A nanobody against an SbsA Ig-like domain from Spirosoma telluris

The surface that this nanobody covers on the SbsA Ig-like domain-containing protein of Spirosoma telluris is a patch of strands and loops, with aromatic and aliphatic side chains among basic ones. None of the binders here has been made or tested, and both the structures and the effects on binding are computed.

Target sequence, possibly one domain of the protein: MIGMAPFENGAQSVSTSTSVVTLRFSQKMDTRYYSFGKGPLGIESMARVKRLLGFSEDAKSFSFELEVKPNQRCQLMIGSSFRNENGDRLKPYLIDFKTID

Starting nanobody: QVQLVESGGGPVEAGGSLRLSCAASGRTLDILSMAWFRQAPGKEREFLSVLLWGADGSSIADSVKGRFTMSRDPAKITVYLQMNGLKPEDTAVYYCAATDLVILSPRSQLEEYNDWGQGTQVTVSS

The predicted pose of the binder on its target:
Amino acid sequence: MIGMAPFENGAQSVSTSTSVVTLRFSQKMDTRYYSFGKGPLGIESMARVKRLLGFSEDAKSFSFELEVKPNQRCQLMIGSSFRNENGDRLKPYLIDFKTID
Amino acid sequence: QVQLVESGGGPVEAGGSLRLSCAASGRTLDILSMAWFRQAPGKEREFLSVLLWGADGSSIADSVKGRFTMSRDPAKITVYLQMNGLKPEDTAVYYCAATDLVILSPRSQLEEYNDWGQGTQVTVSS
């Protein structure tokens, strides 16, 4: 996992107009596997995955739609179900941000 | 802890239809995905379909695409599997499963499901 867009993880001023998030990976991923879970703050703080858009053609990115509420801390765990083509599992990655508005 | 109870199985003639139900109870607030699997004698448990709870999205295995349809009733916290055009090779125990993860992969991810029902037998005679 090398990054995400359109905001950086840990951002404190994410607009509620943000709806699509893209994860970027350093390697080609096995497109058969993905999962998302709640973070340490529990289900009430979990950013809602509204729609899965899926892997890019080169299998180096994954996109999904979020539904976020204003002025809230939001978390989403990118699960270890993600893995590269060799079966090496992604280290769990916590998306953690705050919305404004 | 979530309890899952499947029903609707039984004997059916080839070409026939069945609708399976899976009712969830207990700590159902944490359910994010529900799925159907099946296991024929001597074979591994096979993924059939998954549906996101409270969001748009579903997936179905290619082997049953066009014949099986998964649906839900949020008021009853129940999912269904409508099975049409049944064949003898569909004979299996059908399992309902639930997880607190968002999963739509068409591949089996058995280890990702936390709660399982006890299964309902479907037997398709020729």

Residues are numbered sequentially along each chain, not by an antibody scheme. Changes are always in the binder, and each variant is built on the baseline, the best design so far.

At the start, the binder's CDR3 loop does most of the work. V102 pairs its backbone with target F36, L104 and S105 lie against target Y34, and D100 forms a salt bridge with target K38. E111 and E112 pair with target R89, while R107 sits near the like charge of target R32. In CDR1, L32 rests on target I43 and M46.

With L to M at position 101 and L to G at position 104, the binder is expected to bind about as tightly. In CDR3, M101 only grazes target S35, where leucine packed. G104 gives up a backbone hydrogen bond to target Y34 and packing on target Y34 and L52. Those leucine contacts appear dispensable, and the baseline stands.

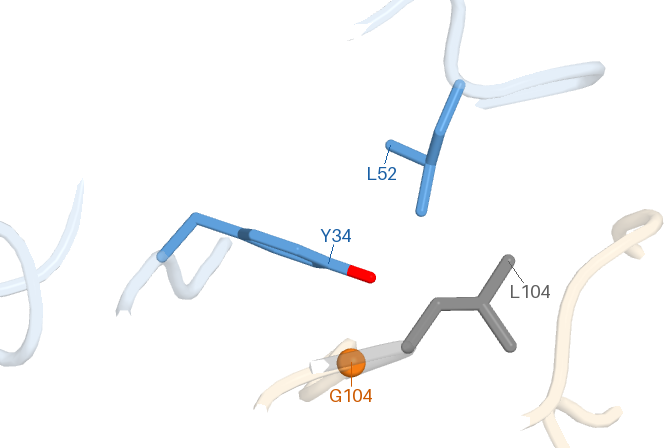
L to G at position 104 beside target Y34 and L52, with the old side chain gray, the new one orange and target residues blue. Each close-up shows one of several predicted models, with close polar atoms joined by dashes; the text follows the consensus of the predictions, so the two can differ.

Changing L to T at position 32 and E to W at position 112 sharply lowers predicted affinity. The variant has no reliable docked arrangement. Threonine offers less nonpolar surface to target I43 and M46, and tryptophan cannot replace the salt bridge to target R89, so either could be responsible.

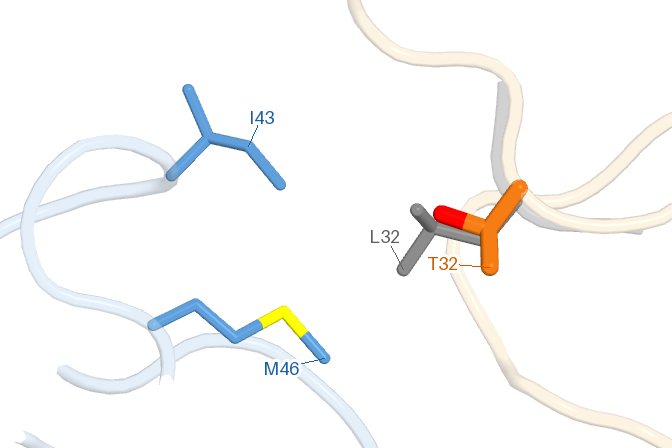
L to T at position 32 near target I43 and M46, with the variant laid onto the baseline's pose.

L to I at position 32 with L to Q at position 101 is predicted to be very unfavorable for binding. Again the binder cannot be placed with confidence. Isoleucine branches closer to the backbone and may fit target I43 and M46 differently, while glutamine puts a polar amide where leucine met target S35.

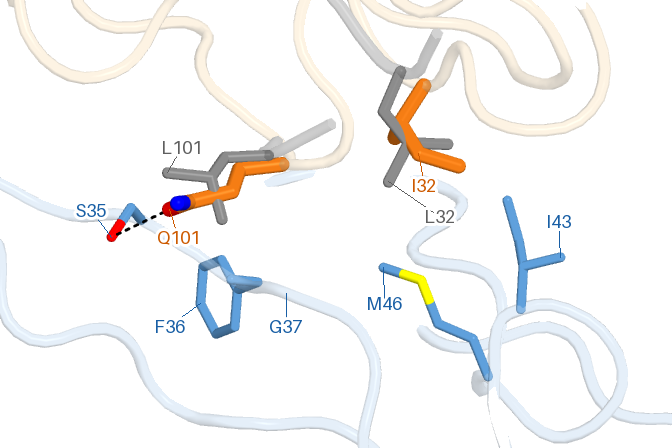
L to I at position 32 and L to Q at position 101, with target S35, F36, I43 and M46.

The variant with I to P at position 103 and Q to L at position 109 is modelled as a much weaker binder. Its position on the target is uncertain. I103 made only glancing contact, but proline could distort the CDR3 backbone next to V102. The other change replaces the glutamine that lay against target Y33.

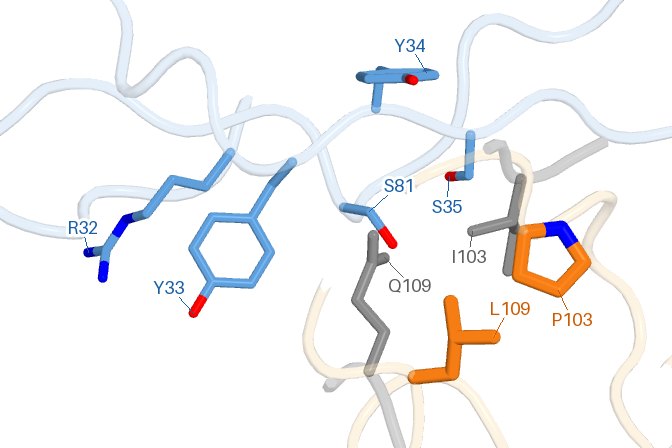
I to P at position 103 and Q to L at position 109, with target Y33, Y34 and S35.

Next come I to F at position 103 and L to Y at position 104, and predicted affinity worsens. No dependable complex emerges. Adjacent rings may crowd the loop where it meets target Y34 and S35, though the pair does not show whether either is tolerated alone.

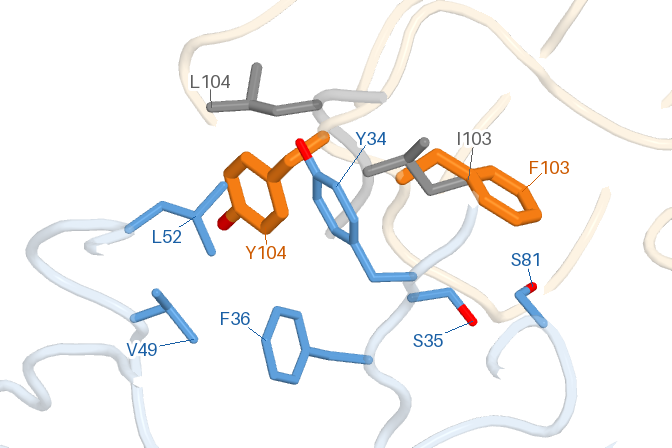
I to F at position 103 and L to Y at position 104, with target Y34, S35 and L52.

With L to G at position 104 and R to D at position 107, the binder is expected to bind more tightly. G104 trades side-chain packing for a backbone-to-backbone hydrogen bond with target Y34. D107 removes the positive charge beside target R32 and hydrogen bonds to target Y33. Binder I103 settles on target S35 and P106 on target R32, although S105 loses its hydrogen bonds. Since the glycine appeared earlier without a gain, relief of charge repulsion is a plausible contributor. Both changes enter the baseline.

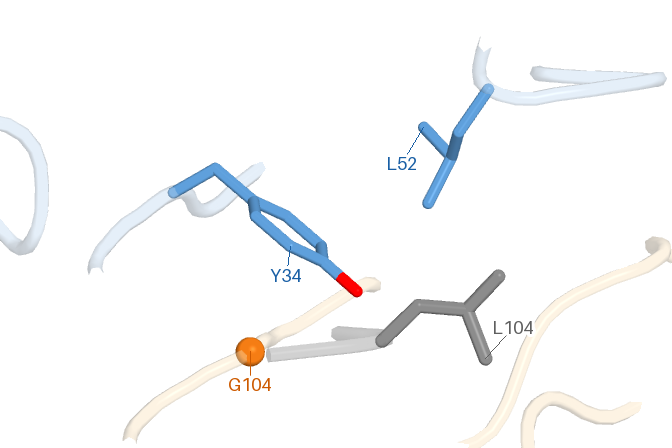
L to G at position 104, with target Y34 and L52.

Against this baseline, V to A at position 102 with D to S at position 107 greatly lowers predicted affinity. The docking becomes unreliable. Alanine has less surface than valine to lay on target F36, and serine lacks the carboxylate that bonded to target Y33, so both ends of this CDR3 stretch may loosen.

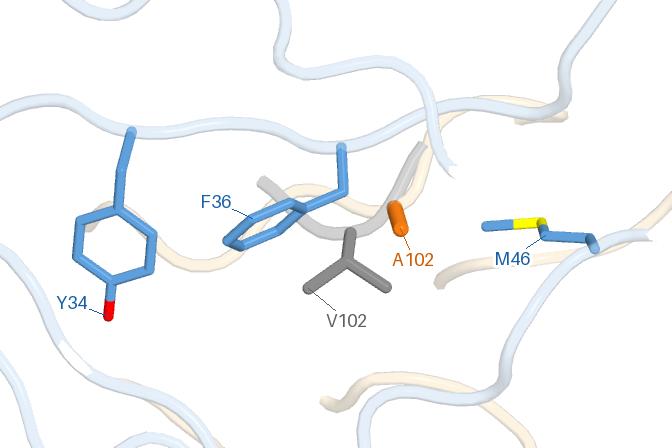
V to A at position 102, with target Y34, F36 and M46.

L to R at position 101 with G to K at position 104 is roughly neutral for predicted binding. R101 merely brushes target F36, as leucine did. K104 keeps the backbone bond to target Y34 and packs against that residue, so position 104 appears to have room for a long side chain. The baseline is unchanged.

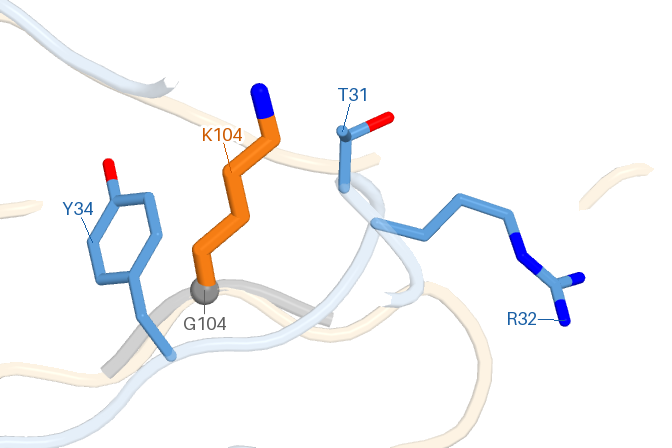
G to K at position 104, with target T31, R32 and Y34.

The variant with D to N at position 100 and P to I at position 106 is predicted to be a far weaker binder. Neither new residue keeps a stable hold on the target. Asparagine lacks the charge for the salt bridge to target K38, and isoleucine lacks the proline ring that lay on target R32 and Y33 and may have shaped the loop.

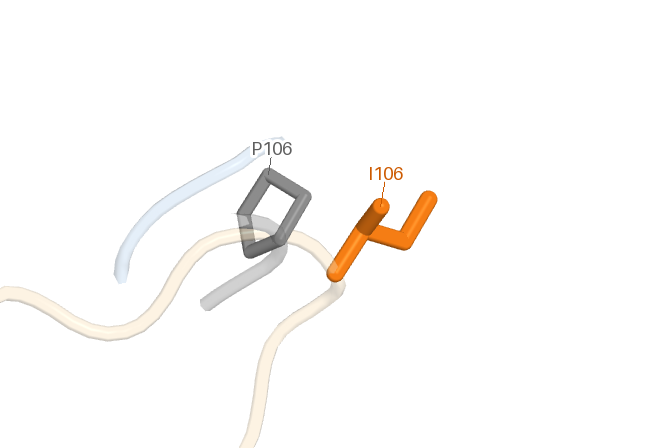
P to I at position 106, with the baseline binder laid onto the variant's pose.

For L to I at position 101 with D to N at position 107, computed affinity declines. I101 remains at the fringe of contact, while N107 loses the hydrogen bond to target Y33. The backbone bond from G104 to target Y34 also goes. Asparagine nearly matches aspartate in shape, which suggests that the charge helps seat the loop.

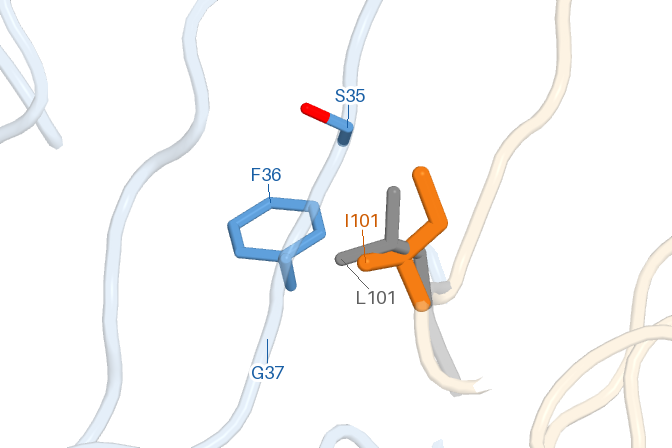
L to I at position 101, with target S35, F36 and G37.

With I to W at position 103 and P to H at position 106, the binder is expected to bind far less tightly. There is no trustworthy placement to inspect. Tryptophan may be too bulky where isoleucine rested on target S35, and histidine removes the proline's restraint beside target R32 and Y33.

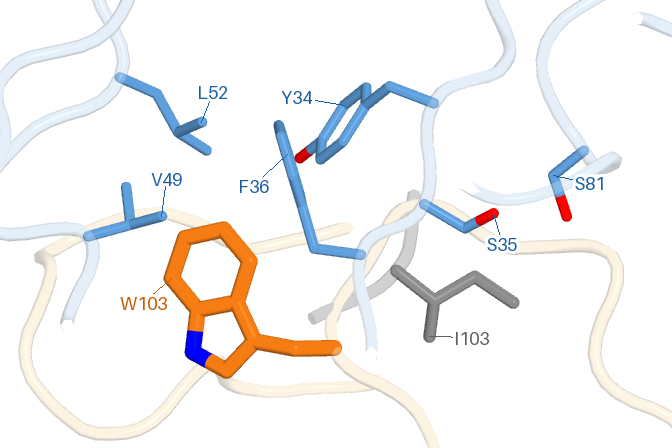
I to W at position 103, with target Y34, S35 and F36.

Changing D to E at position 56 and I to V at position 103 lowers predicted affinity. In CDR2, E56 gains a salt bridge to target R51 and a backbone bond with target K50, where aspartate hardly made contact. V103 still rests on target S35. These contacts do not explain the decline.

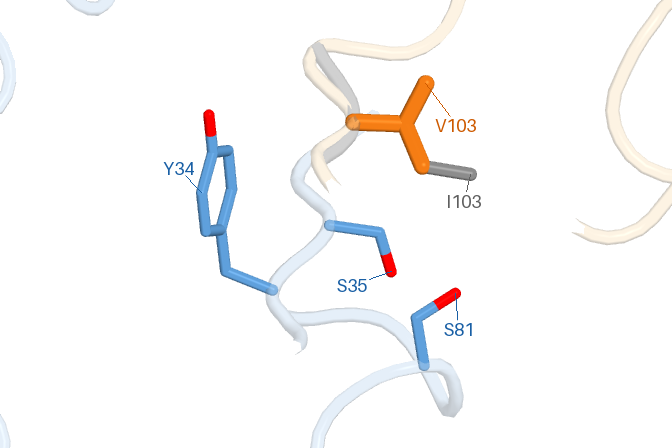
I to V at position 103, with target Y34, S35 and S81.

A to I at position 55 with D to Y at position 107 is unfavorable for predicted binding. I55 fills out a slight CDR2 contact, packing on target V49, K50 and L52. Y107 lies against target R32 and Y33 but loses the aspartate's hydrogen bond, and binder I103 leaves target S35. The added packing apparently does not make up for the losses.

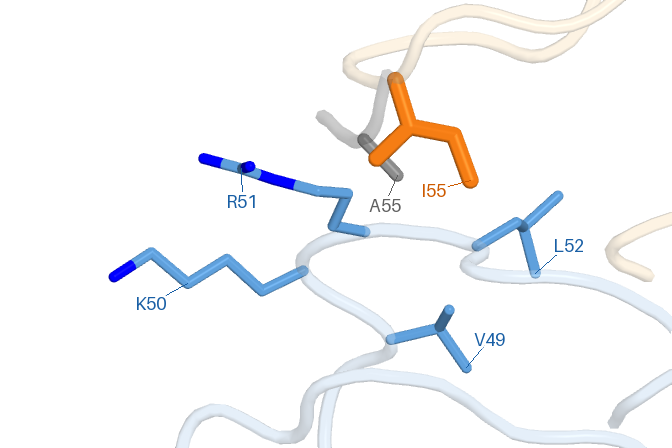
A to I at position 55, with target V49, K50 and L52.

The variant with G to A at position 104 and P to S at position 106 is modelled as a weaker binder. A104 packs on target Y34 without the backbone bond, and S106 retains only a faint contact with target R32. The salt bridge from D100 to target K38 also disappears, suggesting a shift along the loop.

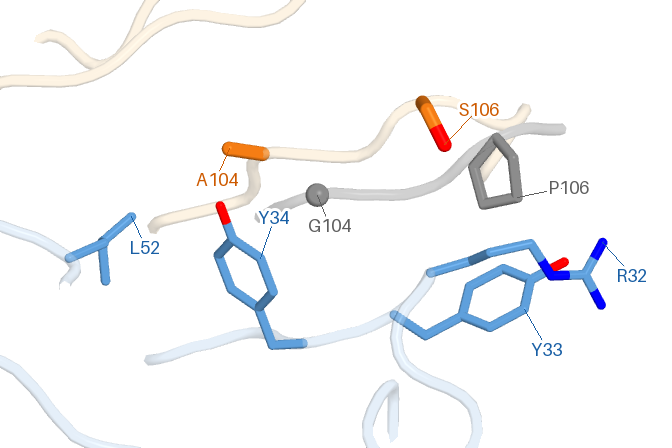
G to A at position 104 and P to S at position 106, with target R32, Y33 and Y34.

For G to L at position 104 with D to G at position 107, predicted affinity falls. Leucine regains its packing on target Y34 and L52, but the backbone pairing with Y34 is lost. G107 has no side chain to bond to target Y33, and binder P106 slips off that ring as well.

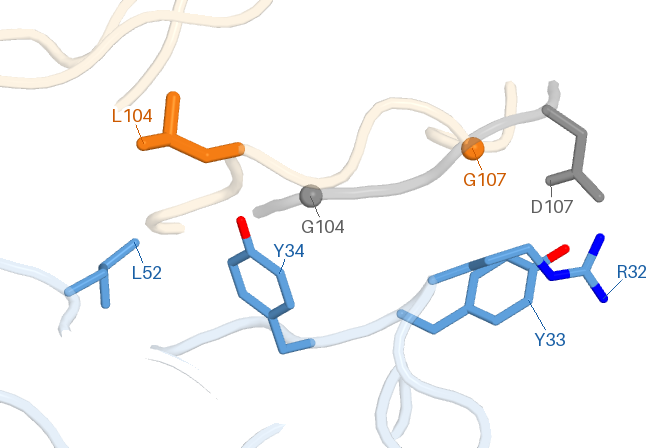
G to L at position 104 and D to G at position 107, with target R32, Y33, Y34 and L52.

With S to T at position 58 and G to L at position 104, the binder is expected to bind much less tightly. CDR2 position 58 makes no lasting contact in either form. L104 again packs without pairing backbones, while binder P106 leaves target R32 and D107 loses its bond to target Y33. Leucine probably displaces this stretch, though an indirect effect of threonine is possible.

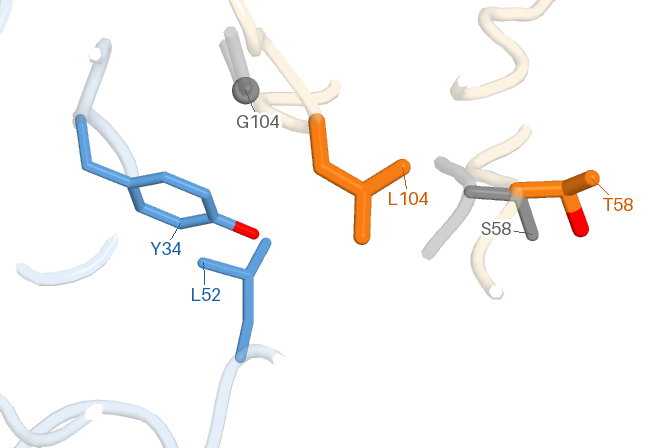
S to T at position 58 and G to L at position 104, with target Y34 and L52.

Changing D to S at position 30 and L to F at position 101 raises predicted affinity. In CDR1, S30 gives up the salt bridge that D30 makes with target K38 in the baseline. F101 packs on target G37, which leucine only skimmed. A glycine leaves backbone exposed, and a flat ring may cover it well. Both changes are carried forward, their shares unresolved.

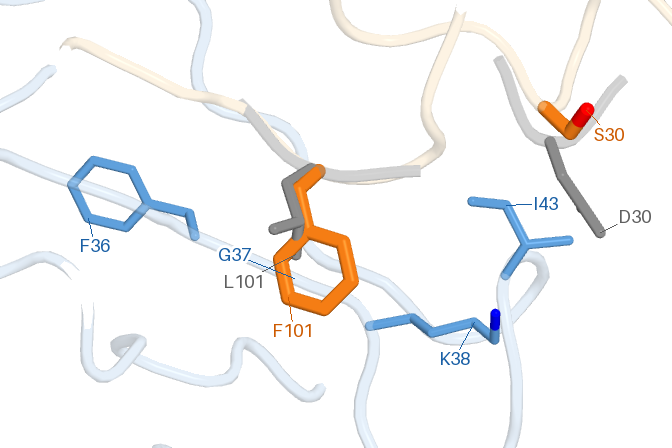
D to S at position 30 and L to F at position 101, with target F36, G37 and K38.

L to A at position 32 with P to Y at position 106 is predicted to be strongly unfavorable. The binder no longer docks convincingly. Alanine shortens the side chain that reached target M46, and tyrosine replaces the compact proline on target R32 and Y33. Either could unseat it.

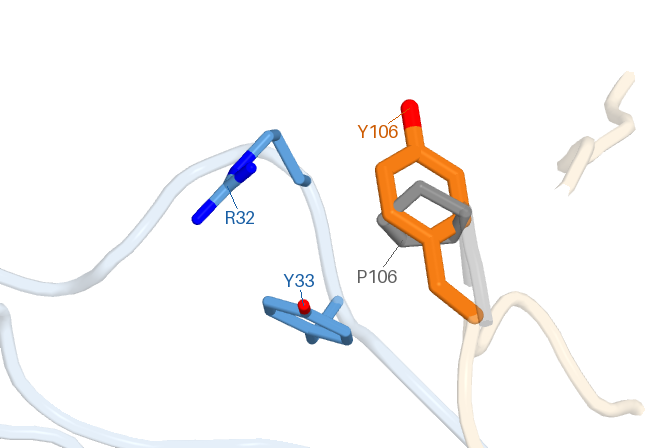
P to Y at position 106, with target R32 and Y33.

The variant with A to Y at position 55 and G to Y at position 104 is predicted to be a stronger binder. Y55 packs on target F36, V49 and L52 and hydrogen bonds to the V49 backbone, a role suited to a ring with a polar tip. Y104 keeps the backbone bond to target Y34 while packing on target R32 and Y34, and binder F101 now reaches target F36 and M77. The earlier loss with Y104 may therefore reflect its neighbor F103 or the different baseline. Both changes are kept.

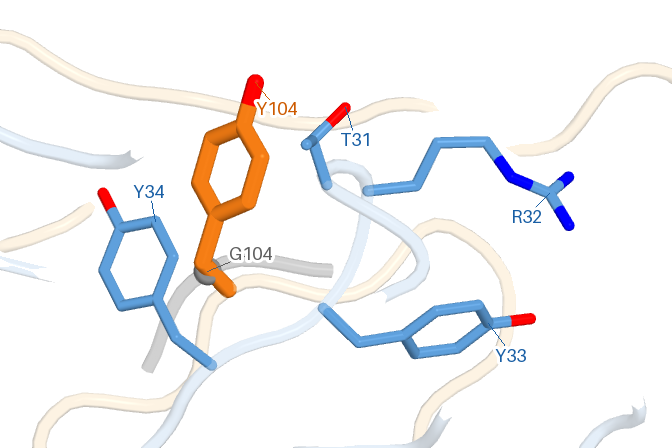
G to Y at position 104, with target R32, Y33 and Y34.

This is the best design overall, predicted to bind far better than the start through a confidently modelled interface. It carries D to S at position 30, A to Y at 55, L to F at 101, L to Y at 104 and R to D at 107.

Final nanobody: QVQLVESGGGPVEAGGSLRLSCAASGRTLSILSMAWFRQAPGKEREFLSVLLWGYDGSSIADSVKGRFTMSRDPAKITVYLQMNGLKPEDTAVYYCAATDFVIYSPDSQLEEYNDWGQGTQVTVSS

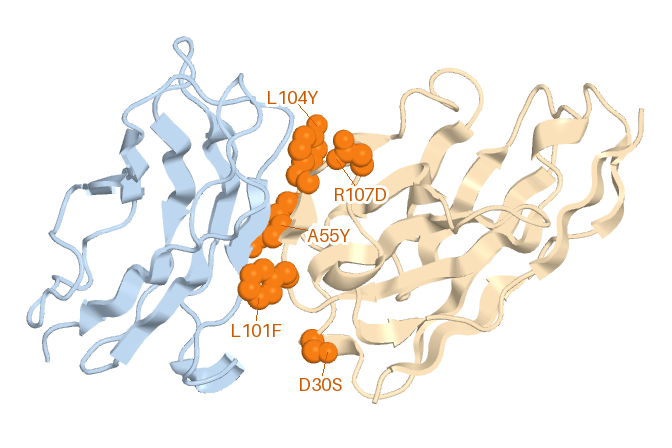
The final complex, with the target pale blue, the binder pale orange and the side chains that differ from the start as orange spheres.

The predictions favor a CDR3 that pairs its backbone with the target strand, through V102 to target F36 and position 104 to target Y34. Glycine, lysine and tyrosine at 104 can each support that pairing, whereas alanine and leucine do not. Around it, they favor aromatic rings at binder positions 55, 101 and 104, covering target V49 and L52, F36 and G37, and R32 and Y34 respectively. They also favor aspartate at 100 for target K38, and proline at 106 with aspartate at 107 for target R32 and Y33.

The things to avoid appear to be a positive charge at binder position 107, bulky rings or proline at 103, and replacement of L32, D100, V102, P106 or D107. Because changes come in pairs, each of these preferences is an inference. On this surface, the predictions tend to reward added packing when the CDR3 hydrogen bonds stay in place.